Designing a small binder for an Emticicia ferredoxin

A glutamate on a loop of the target, a ferredoxin from Emticicia, marks one edge of this binding site with a negative charge. Beside it, helices present leucines, valines and isoleucines among polar residues. An 83-residue minibinder meets this surface with its fourth and fifth helices.

Target sequence: MIPQKYQACIDACADCIVACKDASTEDLKEDDIEMMARSIKLDHDCAAVCILAMQSMASDSELVKQICKLCVEVCTICAEECDKYDYMEQCKICSEACRKCAIECAKM

Starting binder: MSERAKRLNKILLEMKKYATGFTDLPDFVDEGGEIDDYPESLSIAELAETMGEIANFVNNHKEFKDEAEEVMEAFIEEVRKKL

The two are predicted to dock like this:
């Protein structure tokens, strides 16, 4: 069973993964994707690191703190980039999910 | 080839000797024994996947925790450079 201490962080990582994947998909529909290239890249990177964090928590890894610390950093940078485009709903949702994920990962 | 890549590859090869259940840790020694520009050549997604394999390995081989932490810090530093 997954330890209860990880559950909130796992849930936040899962929400962040979904939000980042939706944001990158919707952003590619924009006419000026070169403007959003960094946001799209960070969405992919953040999702990958959130997957890693969830895996480490699900397995109660010896390295969970190190991994979650990285997740805080990546989610924070992703949220800051998404904030530049907060007039787009997917970017606003992604920023909010990344910040919540960073808060929960920081508790680990 | 950077000295860091050589050191990291040496650690990973040593851990790989104890891998069980047919889980493959990455091996960055190319044909002829030369070491690639690892981890600098990896994307963040590839770095994250490798970190997951290392973390899983350590759960079953806790004697390697210190070595794994060293490899993880190097991978984390590389992620930071690519952000």
């Amino acid at each position: 069973m997954i330890p209860q201490k990880y559950q909130a962080c796992i849930d936040a990582c899962a929400d962040c993964i979904v939000a980042c994947k939706d944001a990158s998909t919707e952003d590619l529909k924009e006419d000026d994707i070169e403007m959003m290239a960094r946001s799209i890249k960070l969405d992919h990177d953040c999702a990958a690191v959130c997957i890693l964090a969830m895996q480490s928590m699900a397995s109660d890894s010896e390295l969970v703190k190190q991994i979650c610390k990285l997740c805080v950093e990546v989610c924070t940078i992703c949220a800051e980039e998404c904030d530049k485009y907060d007039y787009m709903e997917q970017c606003k949702i992604c920023s909010e999910a990344c910040r919540k994920c960073a808060i929960e990962c920081a508790k680990m | 080839m950077s000295e860091r890549a050589k050191r990291l590859n040496k650690i990973l090869l040593e851990m790989k000797k104890y891998a069980t259940g047919f889980t493959d840790l990455p091996d960055f020694v190319d044909e002829g024994g030369e070491i690639d520009d690892y981890p600098e050549s990896l994307s963040i997604a590839e770095l994250a996947e490798t970190m997951g394999e290392i973390a899983n390995f350590v759960n079953n081989h806790k004697e390697f925790k210190d070595e794994a932490e060293e490899v993880m810090e190097a991978f984390i530093e590389e992620v930071r450079k690519k952000l």

Every structure and effect described here comes from computation, not measurement. Each variant is made from, and compared with, the best design so far, called the baseline.

Do I54V and K62N leave the binder holding the target more tightly or less? The binder's Ile54, in helix 4, grazes target Leu63, and its loop residue Lys62 forms a salt bridge with target Glu62. Neither: predicted binding is about equal, and the baseline stays. Val54 has no lasting contact and Asn62 only brushes the glutamate, suggesting that this bridge is dispensable.

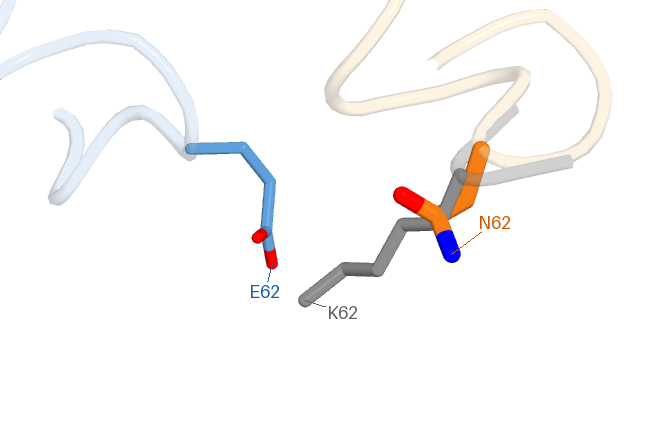
K62N beside target Glu62, with the old side chain gray, the new one orange and target residues blue. Here and below, any dashes link polar atoms that lie close in one sampled model; the text counts only contacts that most of the models share.

Which way does affinity move with E69Y and E73M? In binder helix 5, Glu69 rests against target Leu63 and Gln66, and both glutamates hydrogen-bond to that glutamine, Glu69 through its backbone. Sharply downward, in the prediction. Tyr69 touches target Leu63 and Met73 touches target Gln66, but the hydrogen bonds are gone, a plausible cost.

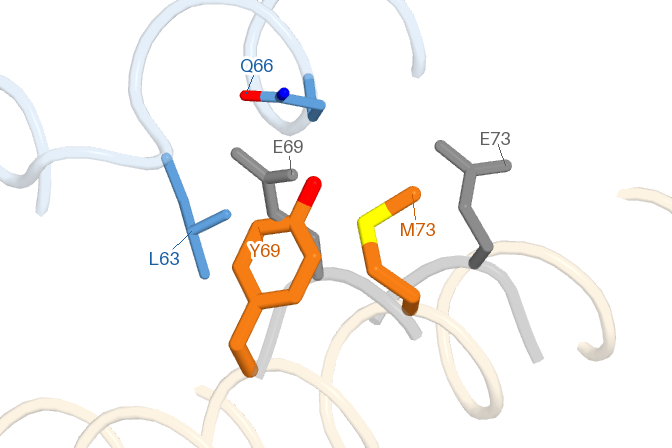
E69Y and E73M with target Leu63 and Gln66.

Do E69K and M72K affect binding? Binder Glu69 contacts target Leu63 and Gln66, while Met72, a turn along, lies against target Leu63 and Ile67. They seem to: modelled binding weakens greatly. The binder shifts, with Lys69 pairing with target Glu62 and Lys72 retaining only target Leu63. A charge probably suits this hydrophobic patch poorly, though either change could be responsible.

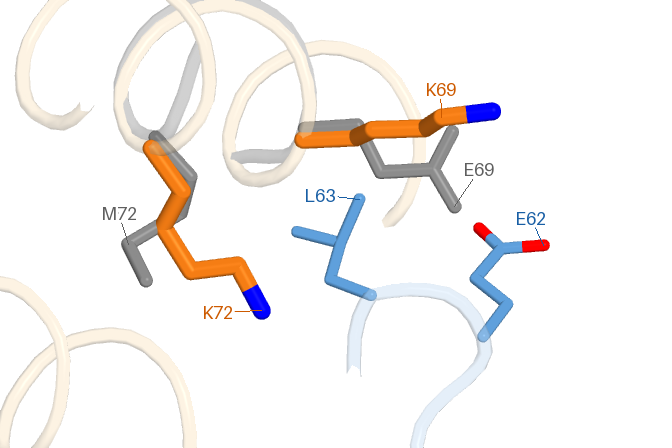
E69K and M72K with target Glu62 and Leu63, the old binder overlaid on the new pose.

Is binding stronger or weaker with I44L and M72A? Binder Ile44, in helix 4, touches target Asp45, and Met72 covers target Leu63 and Ile67. Much weaker, the prediction says. Leu44 keeps the aspartate contact, while Ala72 touches only target Gln66. Alanine may be too short to cover the hydrophobic pair, but its effect is not isolated.

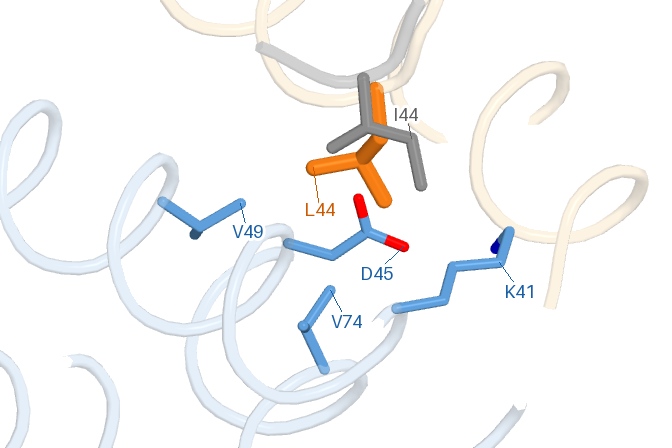
I44L among target Lys41, Asp45, Val49 and Val74.

Where does affinity go with A48T and M72L? The binder's Ala48, in helix 4, meets the target's Ala48 and Leu52, and its Met72 meets target Leu63 and Ile67. Upward, as computed, so both changes enter the baseline. Thr48 lies against target Val49 and Leu52, while Leu72 keeps methionine's partners and adds target Gln66. Either branched side chain may fit this largely nonpolar surface more closely.

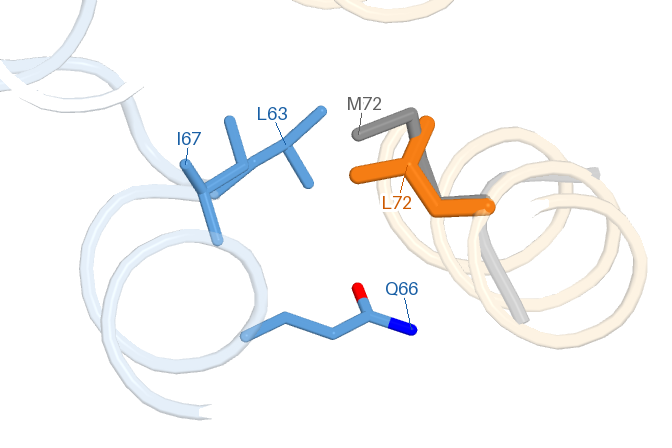
M72L with target Leu63, Gln66 and Ile67.

Do T48N and A68H make a difference? Binder Thr48 sits against target Val49 and Leu52, and Ala68, in helix 5, just reaches target Leu63. Apparently so: predicted binding is far weaker. Asn48 hydrogen-bonds to the backbone of target Ala48, and His68 finds no stable partner. The binder also loses its Lys65 salt bridge to target Glu62 and its Glu69 bond to target Gln66, which may outweigh the gains.

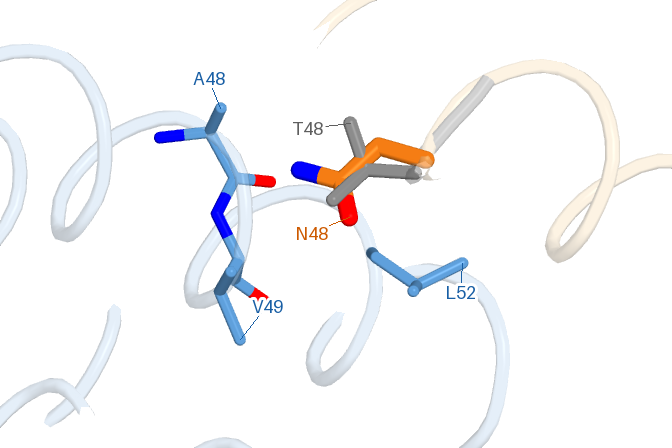
T48N with target Ala48, Val49 and Leu52.

Do K82H and L83E tighten or loosen the binder's hold on the target? At the binder's tail, the Lys82 backbone hydrogen-bonds to target Lys41, and Leu83 rests on target Val74 and Ile77. The changes are predicted to loosen it greatly. His82 loses contact, and Glu83 forms a salt bridge with target Arg38 but leaves the valine. The new ion pair seems a poor exchange for the lost bonding and nonpolar packing.

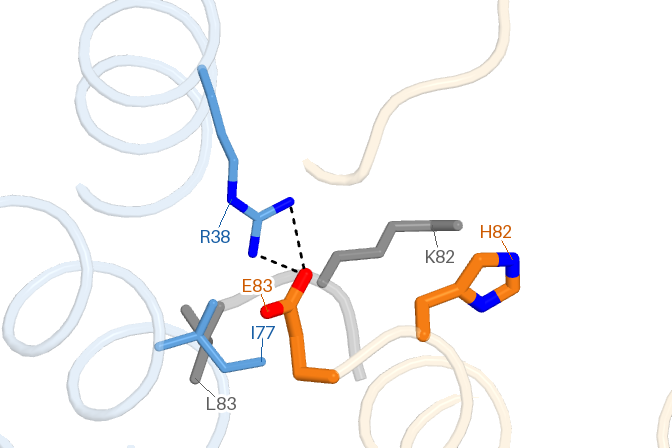
L83E and K82H with target Arg38 and Ile77, the old binder overlaid on the new pose.

Which direction does affinity take with R7K and P26L? Binder Arg7 and Pro26, in helices 1 and 2, have no regular contact with the target. Predicted affinity rises, and both changes are carried forward. The new residues also stay off the interface. Binder Asn59 gains contacts with target Ser59 and Ser61, so the effect may be indirect, but no direct contact explains it.

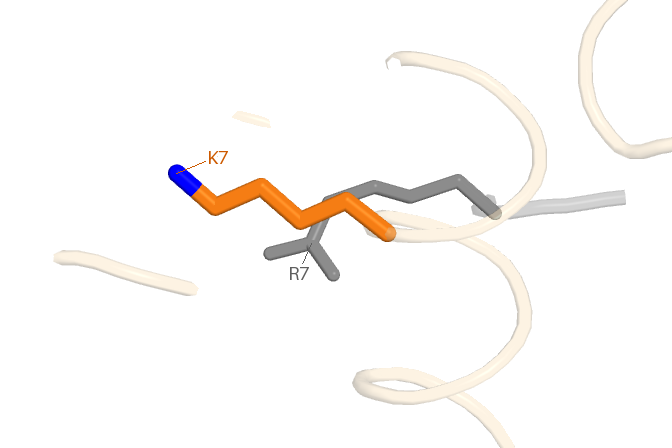
R7K, with no target residue near enough to draw.

Do E69Q and E73I alter binding? Both binder glutamates hydrogen-bond to target Gln66, and Glu69 also touches target Leu63. They appear to: computed binding weakens markedly. Gln69 preserves the packing without the backbone bond, Ile73 has no consistent contact, and binder Leu72 slips off target Ile67. Bonding around the target's glutamine again looks important.

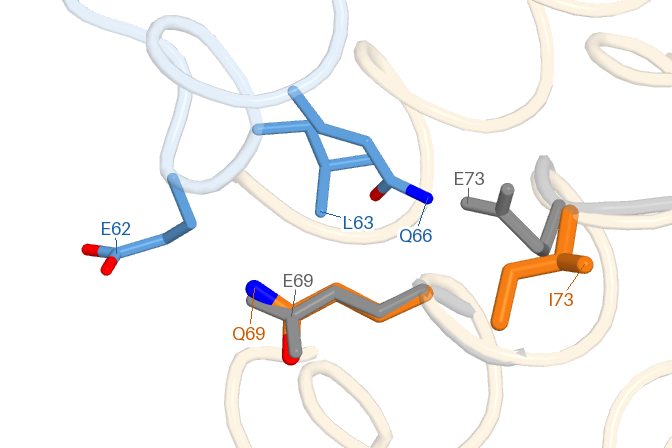
E69Q and E73I with target Glu62, Leu63 and Gln66.

Is the binder better or worse off with A55S and N56E? In its helix 4, Ala55 skims target Ser61, Leu63 and Ile67, and Asn56 skims target Ser59. Neither: expected binding is about the same, and the baseline stands. Ser55 hydrogen-bonds to target Ser61, Glu56 has no settled partner, and binder Asn59 loses a bond to target Ser59. Gain and loss may cancel.

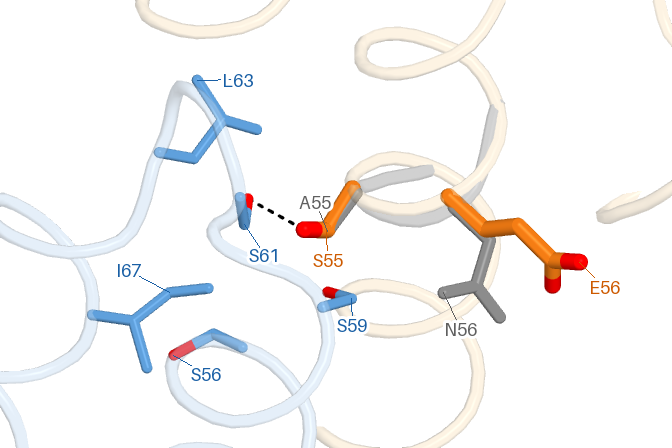
A55S and N56E with target Ser56, Ser59, Ser61, Leu63 and Ile67.

Which way do I11Y and E34D move affinity? Neither binder Ile11, in helix 1, nor Glu34, in a loop, stays in touch with the target. Upward, according to the prediction, and both join the baseline. Tyr11 and Asp34 are likewise out of contact, so the interface offers no explanation.

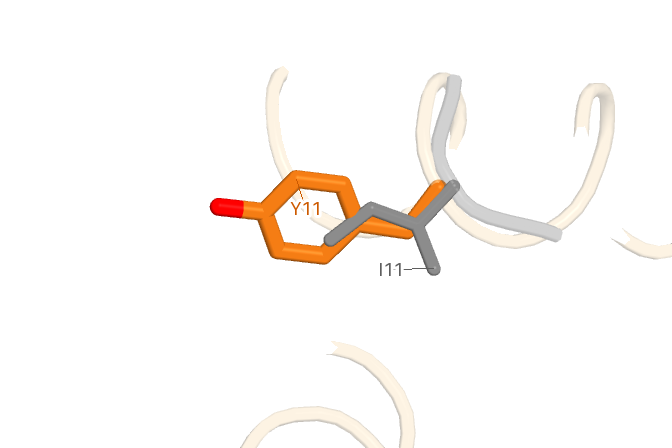
I11Y, with no target residue close enough to show.

Do R80H and K82R affect binding? In binder helix 5, Arg80 forms a salt bridge with target Glu73, and the Lys82 backbone bonds to target Lys41. They don't appear to: modelled binding is similar, and neither is kept. His80 hydrogen-bonds to the same glutamate, perhaps replacing the bridge, and Arg82 retains the backbone bond.

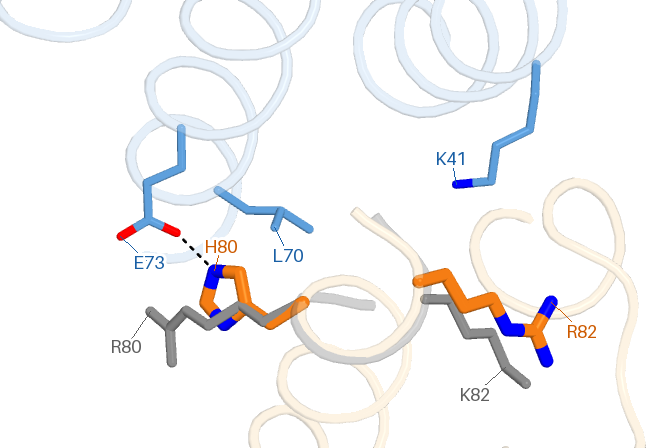
R80H and K82R with target Lys41, Leu70 and Glu73.

Does binding come out better or worse with I44Y and L83E? Binder Ile44 touches target Asp45, and Leu83 covers target Val74 and Ile77. Much worse, as modelled. The pose shifts, and Tyr44 spreads onto target Leu42, Val74 and Ile77, while Glu83 lands near target Glu80. Repulsion between the glutamates, the bulky ring, or both may be responsible.

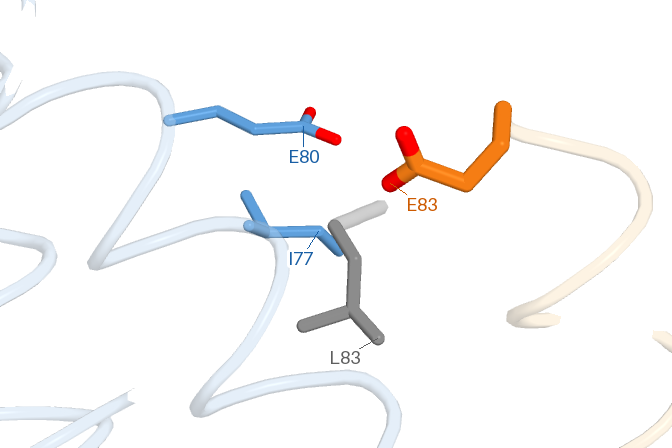
L83E with target Ile77 and Glu80, the old binder overlaid on the new pose.

Where do I76L and L83R take affinity? Binder Ile76, in helix 5, lies on target Gln66 and Leu70, and Leu83 on target Val74 and Ile77. Downward, in the computation. Leu76 adds target Lys69, and Arg83 forms salt bridges with target Glu73 and Glu80 but leaves the valine. Binder Thr48 and Met51 also come off target Leu52, so the ion pairs may not repay the disturbed packing.

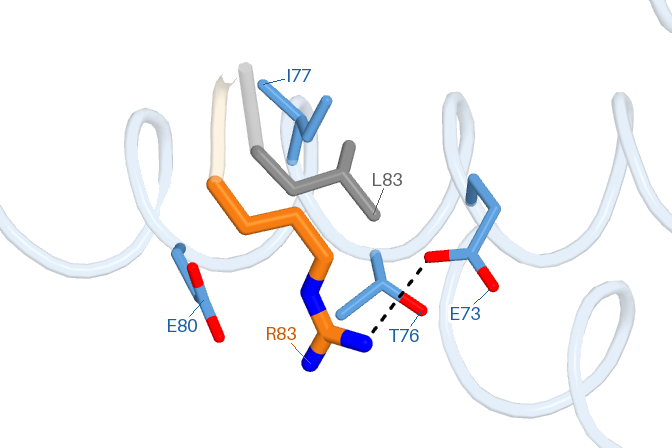
L83R with target Glu73, Thr76, Ile77 and Glu80.

Do A55K and K65R influence binding? Binder Ala55 lightly touches target Ser61, Leu63 and Ile67, and Lys65, in helix 5, pairs with target Glu62. It seems so: predicted binding falls steeply. Arg65 keeps the salt bridge, while Lys55 lies against target Gln55, Ser56 and Ser61, and binder Asn59 loses its contact with that last serine. Crowding by the long lysine is a possible cause, though it is not tested alone.

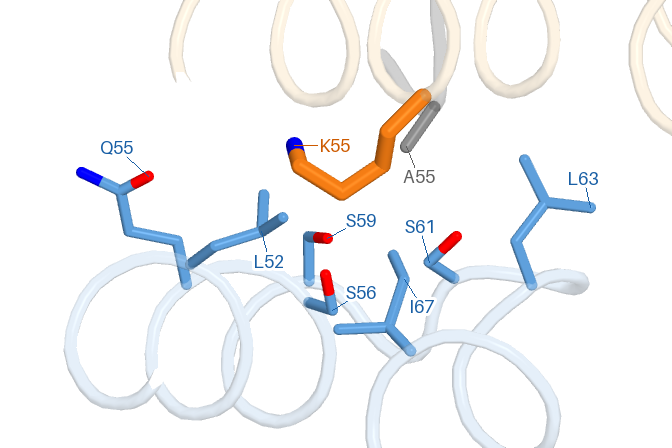
A55K amid target Leu52, Gln55, Ser56, Ser59, Ser61, Leu63 and Ile67.

Do I44E and K82Q leave the binder with a firmer or weaker grip on the target? Binder Ile44 rests on target Asp45, and the Lys82 backbone bonds to target Lys41. Far weaker, by prediction. The binder cannot be placed reliably, so its new contacts are unknown. A glutamate could be repelled by the target's aspartate, but that is conjecture.

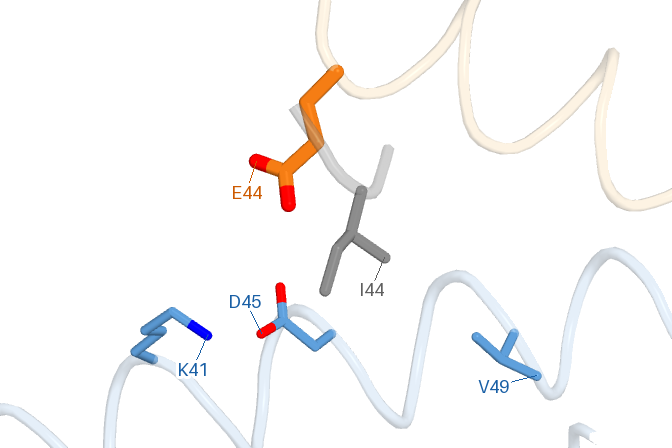
I44E near target Lys41, Asp45 and Val49, the variant overlaid on the earlier design's pose.

The best design carries A48T, M72L, R7K, P26L, I11Y and E34D. It is predicted to bind far better than the starting binder, and its interface is modelled with confidence.

Final binder: MSERAKKLNKYLLEMKKYATGFTDLLDFVDEGGDIDDYPESLSIAELTETMGEIANFVNNHKEFKDEAEEVLEAFIEEVRKKL

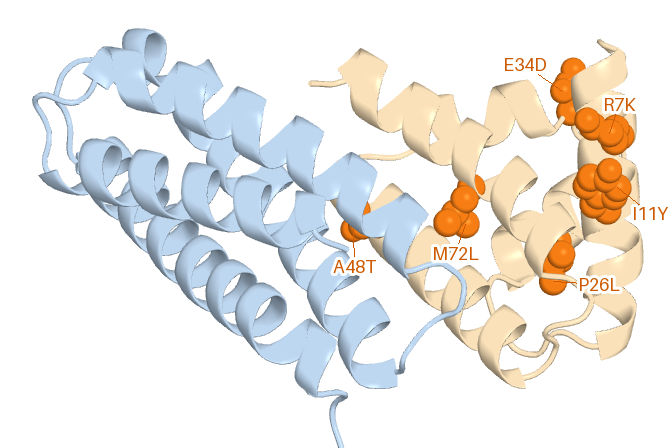
The whole final complex, with the target pale blue, the binder pale orange and side chains that differ from the start as orange spheres.

For this target, the predictions favor nonpolar packing bordered by polar contacts. On binder helix 4, that means Ile44 against target Asp45, a compact Thr48 against target Val49 and Leu52, and Met51 on the same leucine. On helix 5 and the tail, it means Leu72 over target Leu63 and Ile67, Ile76 and Val79 over target Leu70, and Leu83 over target Val74 and Ile77.

Around this core, favored designs keep binder Glu69 and Glu73 bonded to target Gln66, Asn59 bonded to target Ser59, Lys65 paired with target Glu62, a hydrogen-bond donor at position 80 for target Glu73, and the backbone at 82 bonded to target Lys41. They avoid charge at binder positions 72 and 83, an acid or large ring at 44, asparagine at 48 and a long side chain at 55. Because the changes come in pairs, each preference is an inference, but the predictions repeatedly favor keeping hydrophobic packing over trading it for a new salt bridge.